Researcher: A proline sits in an acidic loop of ADP-ribosylation factor GTPase-activating protein 1, at the site modelled for this nanobody.

The target sequence is: MASPRTRRVLKEVRTQDENNLCFECGAFNPQWVSVTYGIWICLECSGKHRGLGVHLSFVRSVTMDKWKDIELEKMKAGGNGKFRLFLEIQDDYDPSWSLQEKYNSRAAALFRDKVRWYICRVKKSI

The starting nanobody is: EVQLVESGGGLVQPGGSLRLSCAASGFTFNTRGEGWFRQAPGQEREFVAWIRAAGGTTYYSDSAKGRFTISRDNAKNTVYLQMNSLKPEDTGVYFCAKLTYDPARGKGIRSWGQGTQVTVSS

Backbone model:
């Protein structure tokens, strides 16, 4: 179960960056995330993300899972608005992508690297 | 095909304001988003502001937040960038971009304008 500190951090992050709407379908108040991109997703879309495999999307429940500090930092580094913007401004972006195509794209891979790089910088600064 | 024409650039003193316009013509099928990028000499083009077609959600770079406002006039097929509190660091060529989706081809299409120069200098 998520710790009190984890719940406080995630409550704050949810209010930011359009995280209050499912990244994929727009459903209100998503209770799941993909830590890989820092995005918030509803239950139905979380099931679809689990089908991608953990190497492409690492799904967590906001309340039922135990969170590591690095996972919380990824949620701060990413976000629904940040990832949506990042995709839309990439030269290769195609709005007609299937879920599989989107998350196997060069654009998605670049964003995964961007989040990982941010985390490495934060660790070095501490 | 979409053609984009930027206007409104110029020379302005620090602290000044400019309003950029980007008029779109041609086939603007299913616009998904549009916005502004800039490029200073010897640097890579960088994101400034973006507005999505659905819902009109706006996004800004960290350097633009609080100073710049993107808006759209659908009747004129024009997107605007209001730039306030301009700094010398804002100097560069400003490009507009538009992302459209062509359902007949099943592809997204990204179009760019030719750019308009913005110079912030005393």
């Amino acid at each position: 179960m998520a710790s009190p500190r984890t719940r406080r951090v995630l409550k704050e992050v949810r209010t930011q960056d359009e995280n209050n709407l499912c990244f994929e379908c727009g459903a209100f108040n998503p209770q799941w995330v993909s830590v890989t991109y820092g995005i918030w997703i509803c239950l139905e879309c979380s099931g679809k993300h689990r089908g991608l495999g953990v190497h492409l999307s690492f799904v967590r429940s906001v309340t039922m899972d135990k969170w590591k500090d690095i996972e919380l930092e990824k949620m701060k580094a990413g976000g629904n608005g940040k990832f949506r913007l990042f995709l839309e401004i990439q030269d290769d972006y195609d709005p007609s992508w299937s879920l599989q195509e989107k998350y196997n794209s060069r654009a998605a891979a670049l964003f995964r690297d961007k989040v990982r790089w941010y985390i490495c910088r934060v660790k070095k600064s501490i | 095909e979409v053609q984009l024409v930027e206007s409104g650039g110029g020379l302005v003193q620090p602290g000044g304001s400019l309003r950029l316009s980007c008029a779109a013509s041609g086939f603007t099928f299913n616009t998904r988003g549009e916005g502004w990028f800039r490029q200073a000499p010897g640097q890579e083009r960088e994101f400034v502001a973006w507005i999505r077609a659905a819902g009109g959600t706006t996004y800004y770079s960290d350097s633009a937040k609080g100073r710049f406002t993107i808006s759209r006039d659908n009747a004129k097929n024009t997107v605007y960038l209001q730039m306030n509190s301009l700094k010398p660091e804002d100097t560069g060529v400003y490009f507009c971009a538009k992302l459209t989706y062509d359902p007949a081809r099943g592809k997204g299409i990204r179009s760019w304008g030719q750019g308009t120069q913005v110079t912030v200098s005393s």

Modeller: That is target Pro95, and the site also includes a helix bearing Leu85, Glu88 and Ile89. Numbering runs sequentially along each chain, and mutations are always in the nanobody. All structures and binding effects here are computed and would need confirming by experiment.

Researcher: If we make Trp50→Asn + Gly108→Arg + Arg110→Lys, do we lose predicted affinity? Trp50 contacts those helix residues, Gly108 grazes target Asp94 and Pro95, and Arg110 touches target Ile89 and hydrogen-bonds to the Glu88 and Gln90 backbone.

Modeller: Yes, predicted affinity falls, so the start remains our working design. No reliable pose emerges. Losing tryptophan's broad ring may cost helix packing, but the mutations cannot be judged separately.

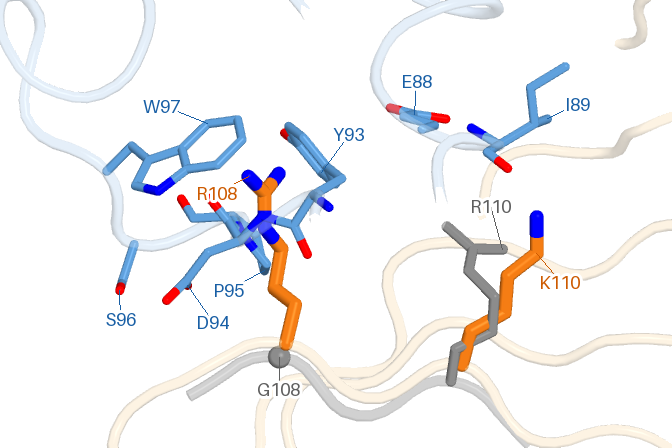
Arg110→Lys and Gly108→Arg are overlaid on the earlier pose, with old side chains gray, new ones orange, and target residues including Glu88 and Pro95 blue. Throughout, dashed lines are the polar contacts of just the one model drawn; the text goes by what most predictions agree on, which may be fewer bonds.

Researcher: Good or bad for binding: Gly108→Gln alone, at that glancing CDR3 contact?

Modeller: Good, with a large predicted gain, and it becomes the working design. Gln108 rests against target Pro95, plausibly filling space glycine leaves empty. The pose shifts: binder Arg45 gains a salt bridge to target Asp91, and Arg110 bonds to the target backbone at Asp91 and Tyr93, while binder Phe47 and Trp50 lose some helix contacts.

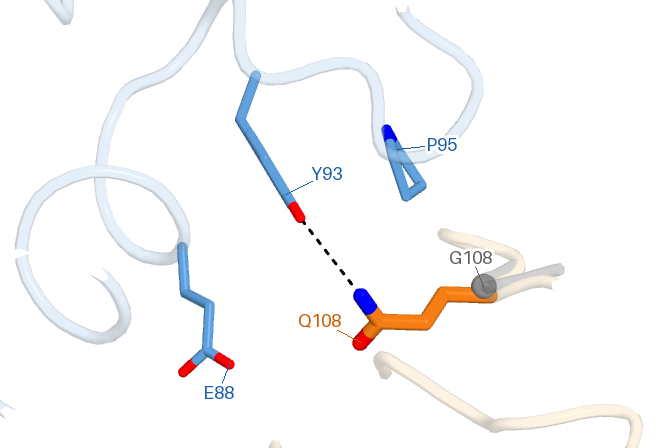
Gly108→Gln is shown in the new pose beside target Glu88, Tyr93 and Pro95.

Researcher: How does Arg52→Tyr + Arg110→Glu change predicted affinity? Arg52, in CDR2, forms a salt bridge with target Glu18, while Arg110 now bonds to the target backbone at Gln90, Asp91 and Tyr93.

Modeller: It probably lowers it sharply, leaving no dependable pose. Tyrosine cannot keep the salt bridge, and glutamate likely suits an acidic loop poorly.

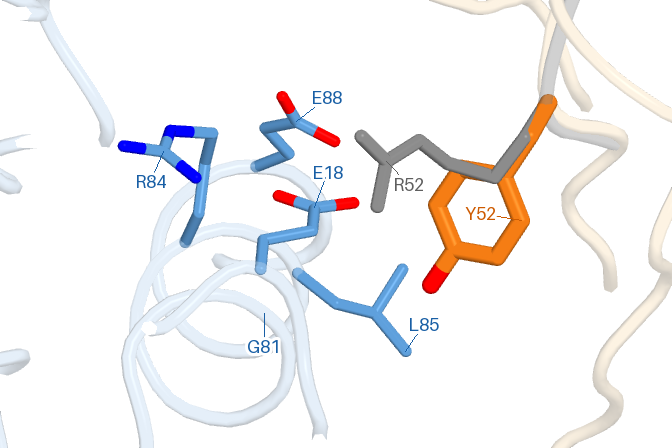
Arg52→Tyr is overlaid on the earlier pose near target Glu18, Arg84 and Glu88.

Researcher: If we make Arg52→Lys + Leu99→Tyr, do we lose predicted affinity? Besides that salt bridge, this alters a CDR3 leucine lying against target Glu88, Tyr93 and Pro95.

Modeller: Yes, predicted affinity falls steeply, and the nanobody cannot be placed reliably. Lysine keeps the charge, so its shorter reach or tyrosine's bulk may be responsible.

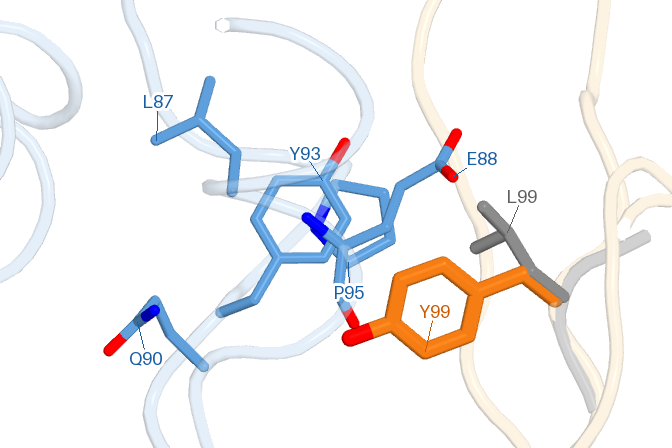
Leu99→Tyr is overlaid on the earlier pose among target Glu88, Tyr93 and Pro95.

Researcher: Good or bad for binding: Tyr59→Arg + Arg110→Asn? Tyr59, in CDR2, leans on target Leu85, and Arg110 holds the loop backbone.

Modeller: Bad, by a wide predicted margin. The geometry is uncertain, but arginine may cover leucine less well than a ring, and asparagine is short and uncharged.

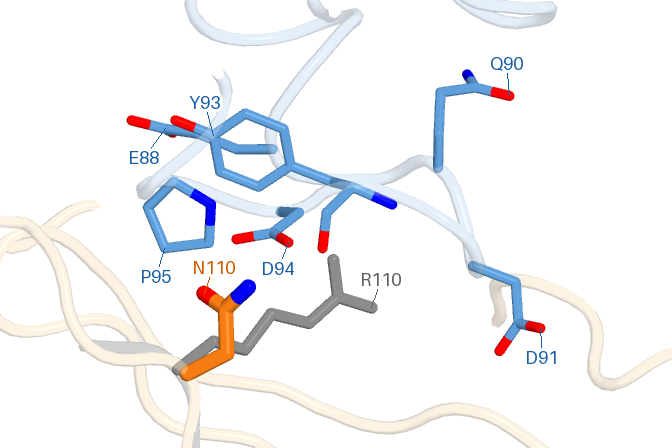
Arg110→Asn is overlaid on the earlier pose near target Gln90, Asp91 and Tyr93.

Researcher: How does Leu99→Lys + Arg110→Phe change predicted affinity? Both existing residues touch target Tyr93 and Pro95.

Modeller: It probably lowers it greatly. Without a trustworthy pose, I can only infer that lysine puts charge into a packed spot, while phenylalanine's ring cannot replace arginine's hydrogen bonds.

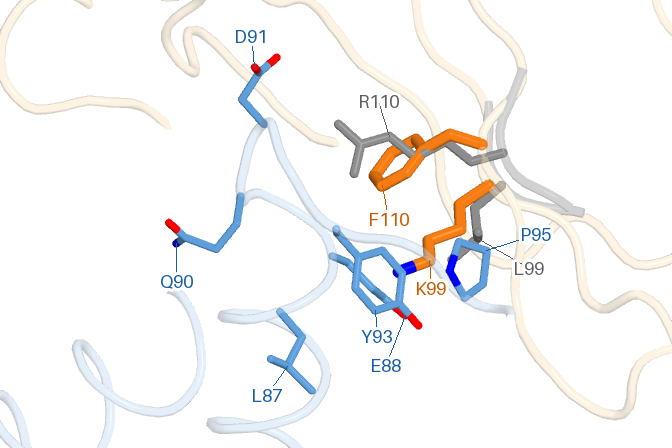
Arg110→Phe and Leu99→Lys are overlaid on the earlier pose near target Gln90, Tyr93 and Pro95.

Researcher: If we make Trp50→Pro, where the CDR2 ring rests on target Ile89, do we lose predicted affinity?

Modeller: Yes, the predicted loss is large, with no settled pose. This mutation stands alone, so position 50 is responsible. Proline may remove hydrophobic packing, distort the nanobody backbone, or both.

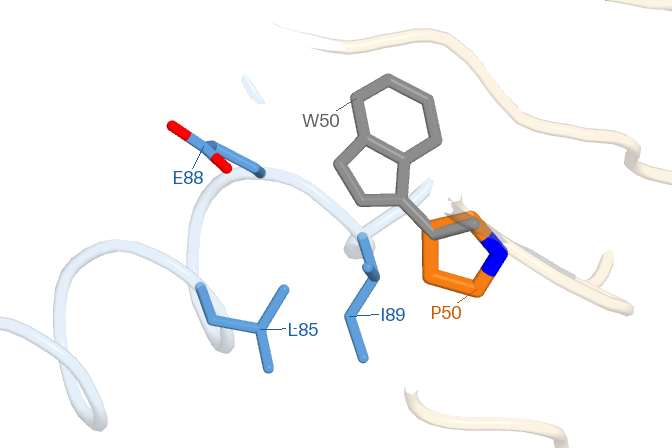
Trp50→Pro is overlaid on the earlier pose beside target Leu85, Glu88 and Ile89.

Researcher: Good or bad for binding: Tyr59→Met + Leu99→Met? The tyrosine meets target Leu85, and the leucine meets target Glu88, Tyr93 and Pro95.

Modeller: Bad: predicted binding is much weaker, and the placement is unresolved. Methionine is hydrophobic too, which suggests that shape matters at one or both positions.

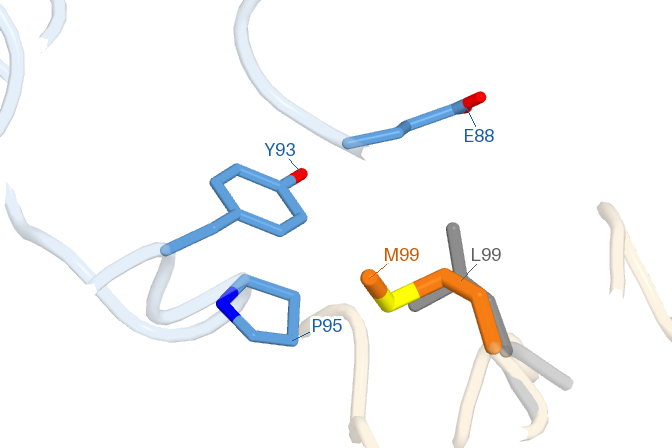
Leu99→Met is overlaid on the earlier pose among target Glu88, Tyr93 and Pro95.

Researcher: How does Arg52→Gly + Ile109→Leu change predicted affinity? Arg52 pairs with target Glu18, whereas Ile109, in CDR3, only brushes target Pro95.

Modeller: It probably lowers it considerably. No convincing pose results. Removing the charged side chain seems the likelier cause, although the leucine could also disturb CDR3.

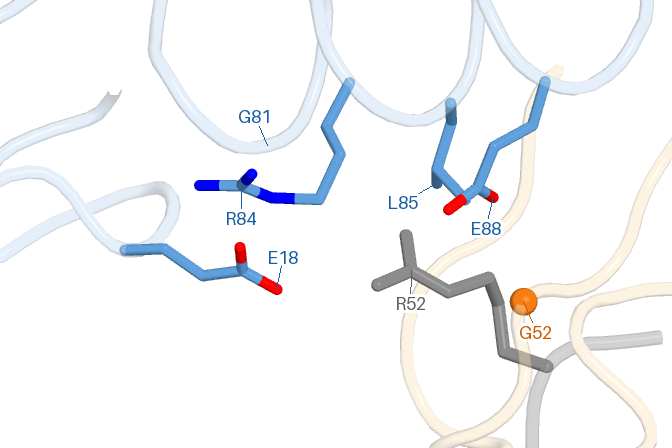
Arg52→Gly is shown near target Glu18, Arg84 and Glu88.

Researcher: If we make Arg52→His + Tyr59→Trp + Gln108→Ile, do we lose predicted affinity? These positions contact target Glu18, Leu85 and Pro95, respectively.

Modeller: Yes, predicted affinity drops a long way, so the working design still carries only Gly108→Gln. The new contacts are unknown. Mostly neutral histidine may forfeit the salt bridge, or tryptophan may crowd the helix.

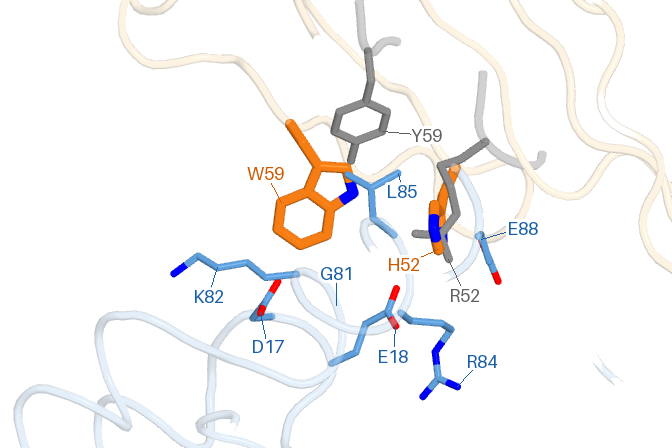
Arg52→His and Tyr59→Trp are shown near target Glu18, Gly81 and Leu85.

Researcher: Good or bad for binding: Lys107→Arg + Gln108→Gly + Arg110→Lys? Lys107 has no stable target partner, Gln108 lies on target Pro95, and Arg110 bonds to the loop backbone.

Modeller: Good: predicted binding improves, and this becomes the working design. Lys110 keeps the backbone bonds to target Gln90, Asp91 and Tyr93, as suits another positive hydrogen-bond donor. Arg107 just reaches target Ser96, and Gly108 skims target Pro95 and Ser96. These contacts do not explain the gain.

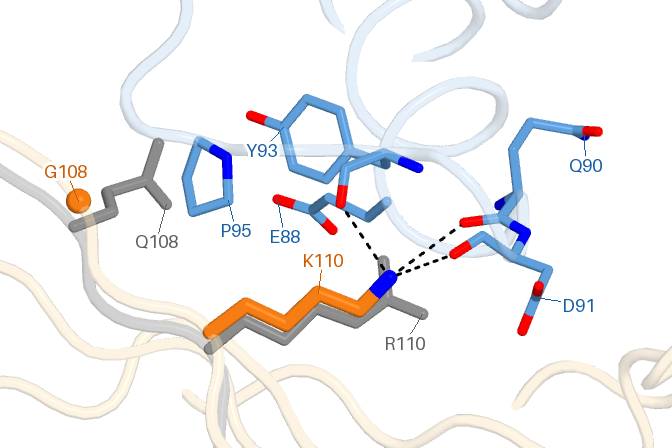
Arg110→Lys and Gln108→Gly are shown beside target Gln90, Asp91, Tyr93 and Pro95.

Researcher: How does Arg32→Pro + Gly108→Phe change predicted affinity? Arg32, in CDR1, currently makes no lasting contact, and Gly108 only skims the loop.

Modeller: It probably raises it, and both mutations enter the working design. Pro32 meets target Pro95, and Phe108 covers target Asp94 and Pro95. Aromatic rings pack well against proline, which may help, though credit cannot be divided. The pose shifts too: binder Arg52 trades target Glu18 for Arg84 and Glu88, binder Phe47 regains target Leu85, and binder Leu99 leaves target Glu88 and Pro95.

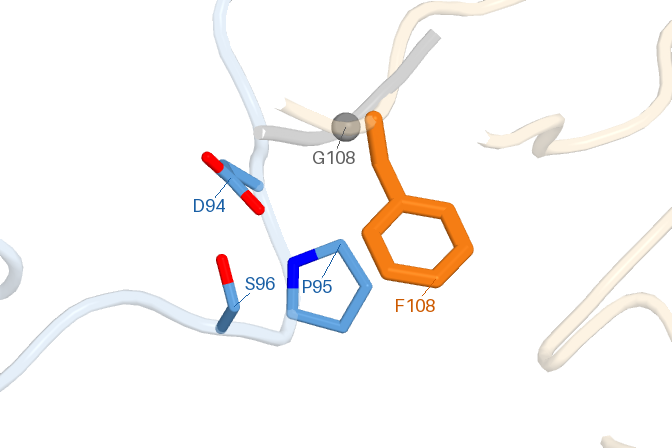
Gly108→Phe is shown in the new pose against target Asp94, Pro95 and Ser96.

Researcher: If we make Phe108→Gly + Lys110→Arg, do we lose predicted affinity? Phe108 covers the loop, while Lys110 now touches target Ile89 and bonds to the Glu88 and Gln90 backbone.

Modeller: Yes, predicted affinity falls heavily. Arg110 keeps those contacts and adds a bond to the Ile89 backbone, and Gly108's backbone bonds to target Asp94 and Ser96. Binder Arg107 gains a salt bridge to target Glu101 but loses its bond to target Asp92. The added polar contacts may not repay the missing ring, although that mutation is not isolated.

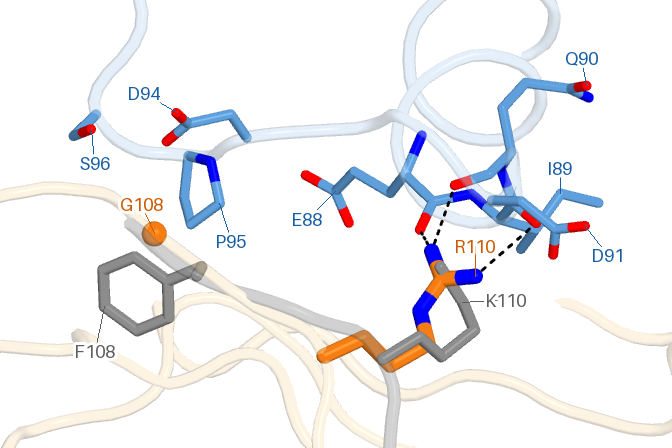
Lys110→Arg and Phe108→Gly are shown near target Glu88, Ile89, Asp94 and Pro95.

Researcher: Good or bad for binding: Gly56→Asp + Arg107→Gly + Phe108→Gly? Gly56, in CDR2, has no regular partner. Arg107 forms a salt bridge with target Asp94 and bonds to the Asp92 backbone, and Phe108 covers target Asp94 and Pro95.

Modeller: Bad, with a large predicted loss. Asp56 finds no partner, and the new glycines hardly reach the loop. The pose moves, separating binder Pro32 from target Pro95. Stripping both CDR3 side chains probably sacrifices charge pairing and packing together.

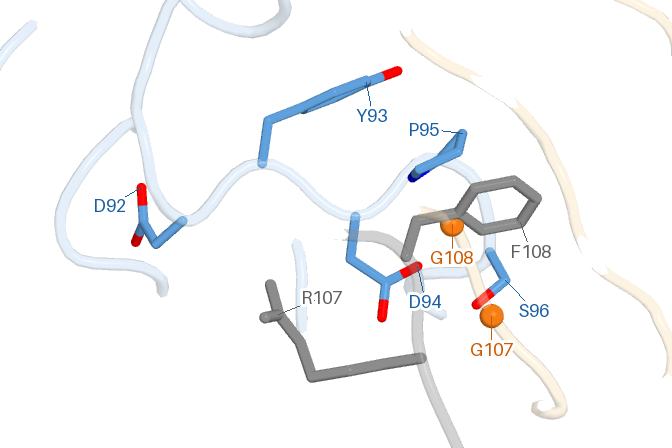
Phe108→Gly and Arg107→Gly are shown beside target Asp92, Asp94 and Pro95.

Researcher: How does Arg107→His + Lys110→Tyr change predicted affinity? Arg107 engages target Asp92 and Asp94, and Lys110 holds the backbone at the helix end.

Modeller: It probably lowers it severely, so the working design stays. No pose is credible, but removing positive charge beside an acidic loop is a plausible cause.

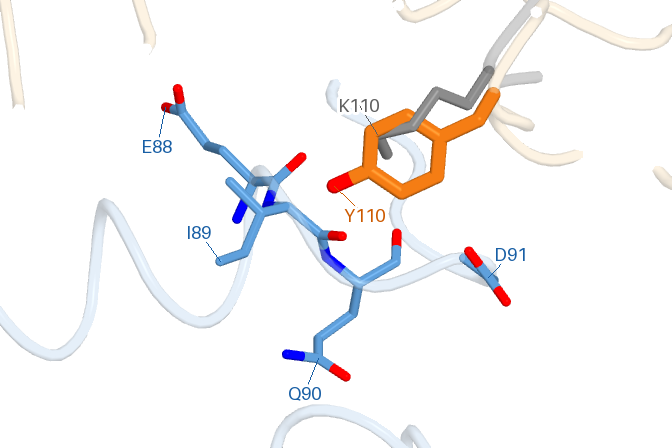
Lys110→Tyr is overlaid on the earlier pose near target Glu88, Ile89, Gln90 and Asp91.

Researcher: Which variant ranks highest overall?

Modeller: The one carrying Arg32→Pro + Lys107→Arg + Gly108→Phe + Arg110→Lys. It has a confidently modelled interface and is predicted to bind far better than the start.

Its sequence is: EVQLVESGGGLVQPGGSLRLSCAASGFTFNTPGEGWFRQAPGQEREFVAWIRAAGGTTYYSDSAKGRFTISRDNAKNTVYLQMNSLKPEDTGVYFCAKLTYDPARGRFIKSWGQGTQVTVSS

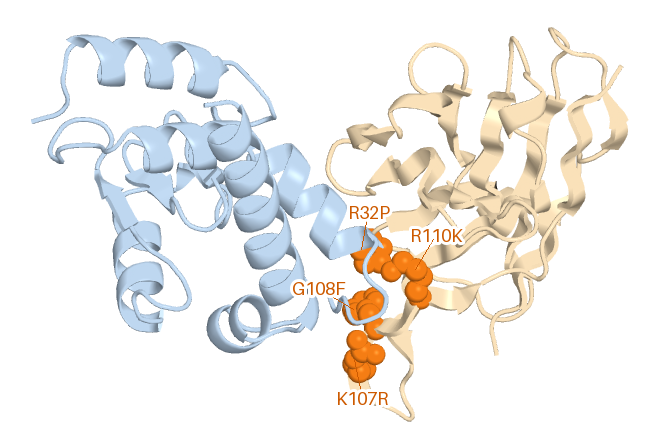
The whole complex shows the target in pale blue and the nanobody in pale orange, with side chains differing from the start as orange spheres.

Researcher: What does this target want from a binder?

Modeller: The predictions favor aromatic cover over the helix, with binder Phe37, Phe47, Trp50 and Tyr59 spread across target Leu85 and Ile89, though those phenylalanines are never varied. Binder Arg52 pairs with target Glu88 despite the like charge of nearby Arg84, and binder Leu99 fits against target Tyr93.

At the loop, they favor binder Pro32 and Phe108 packed around target Pro95, together with positive hydrogen-bond donors: Arg107 for target Asp94, and Lys110 for the target backbone at the helix end.

They argue against proline at binder position 50, replacing Arg52, Tyr59 or Leu99, removing the Phe108 ring, and putting neutral or acidic residues at 110. Only the proline warning rests on a single mutation, so the others are less certain.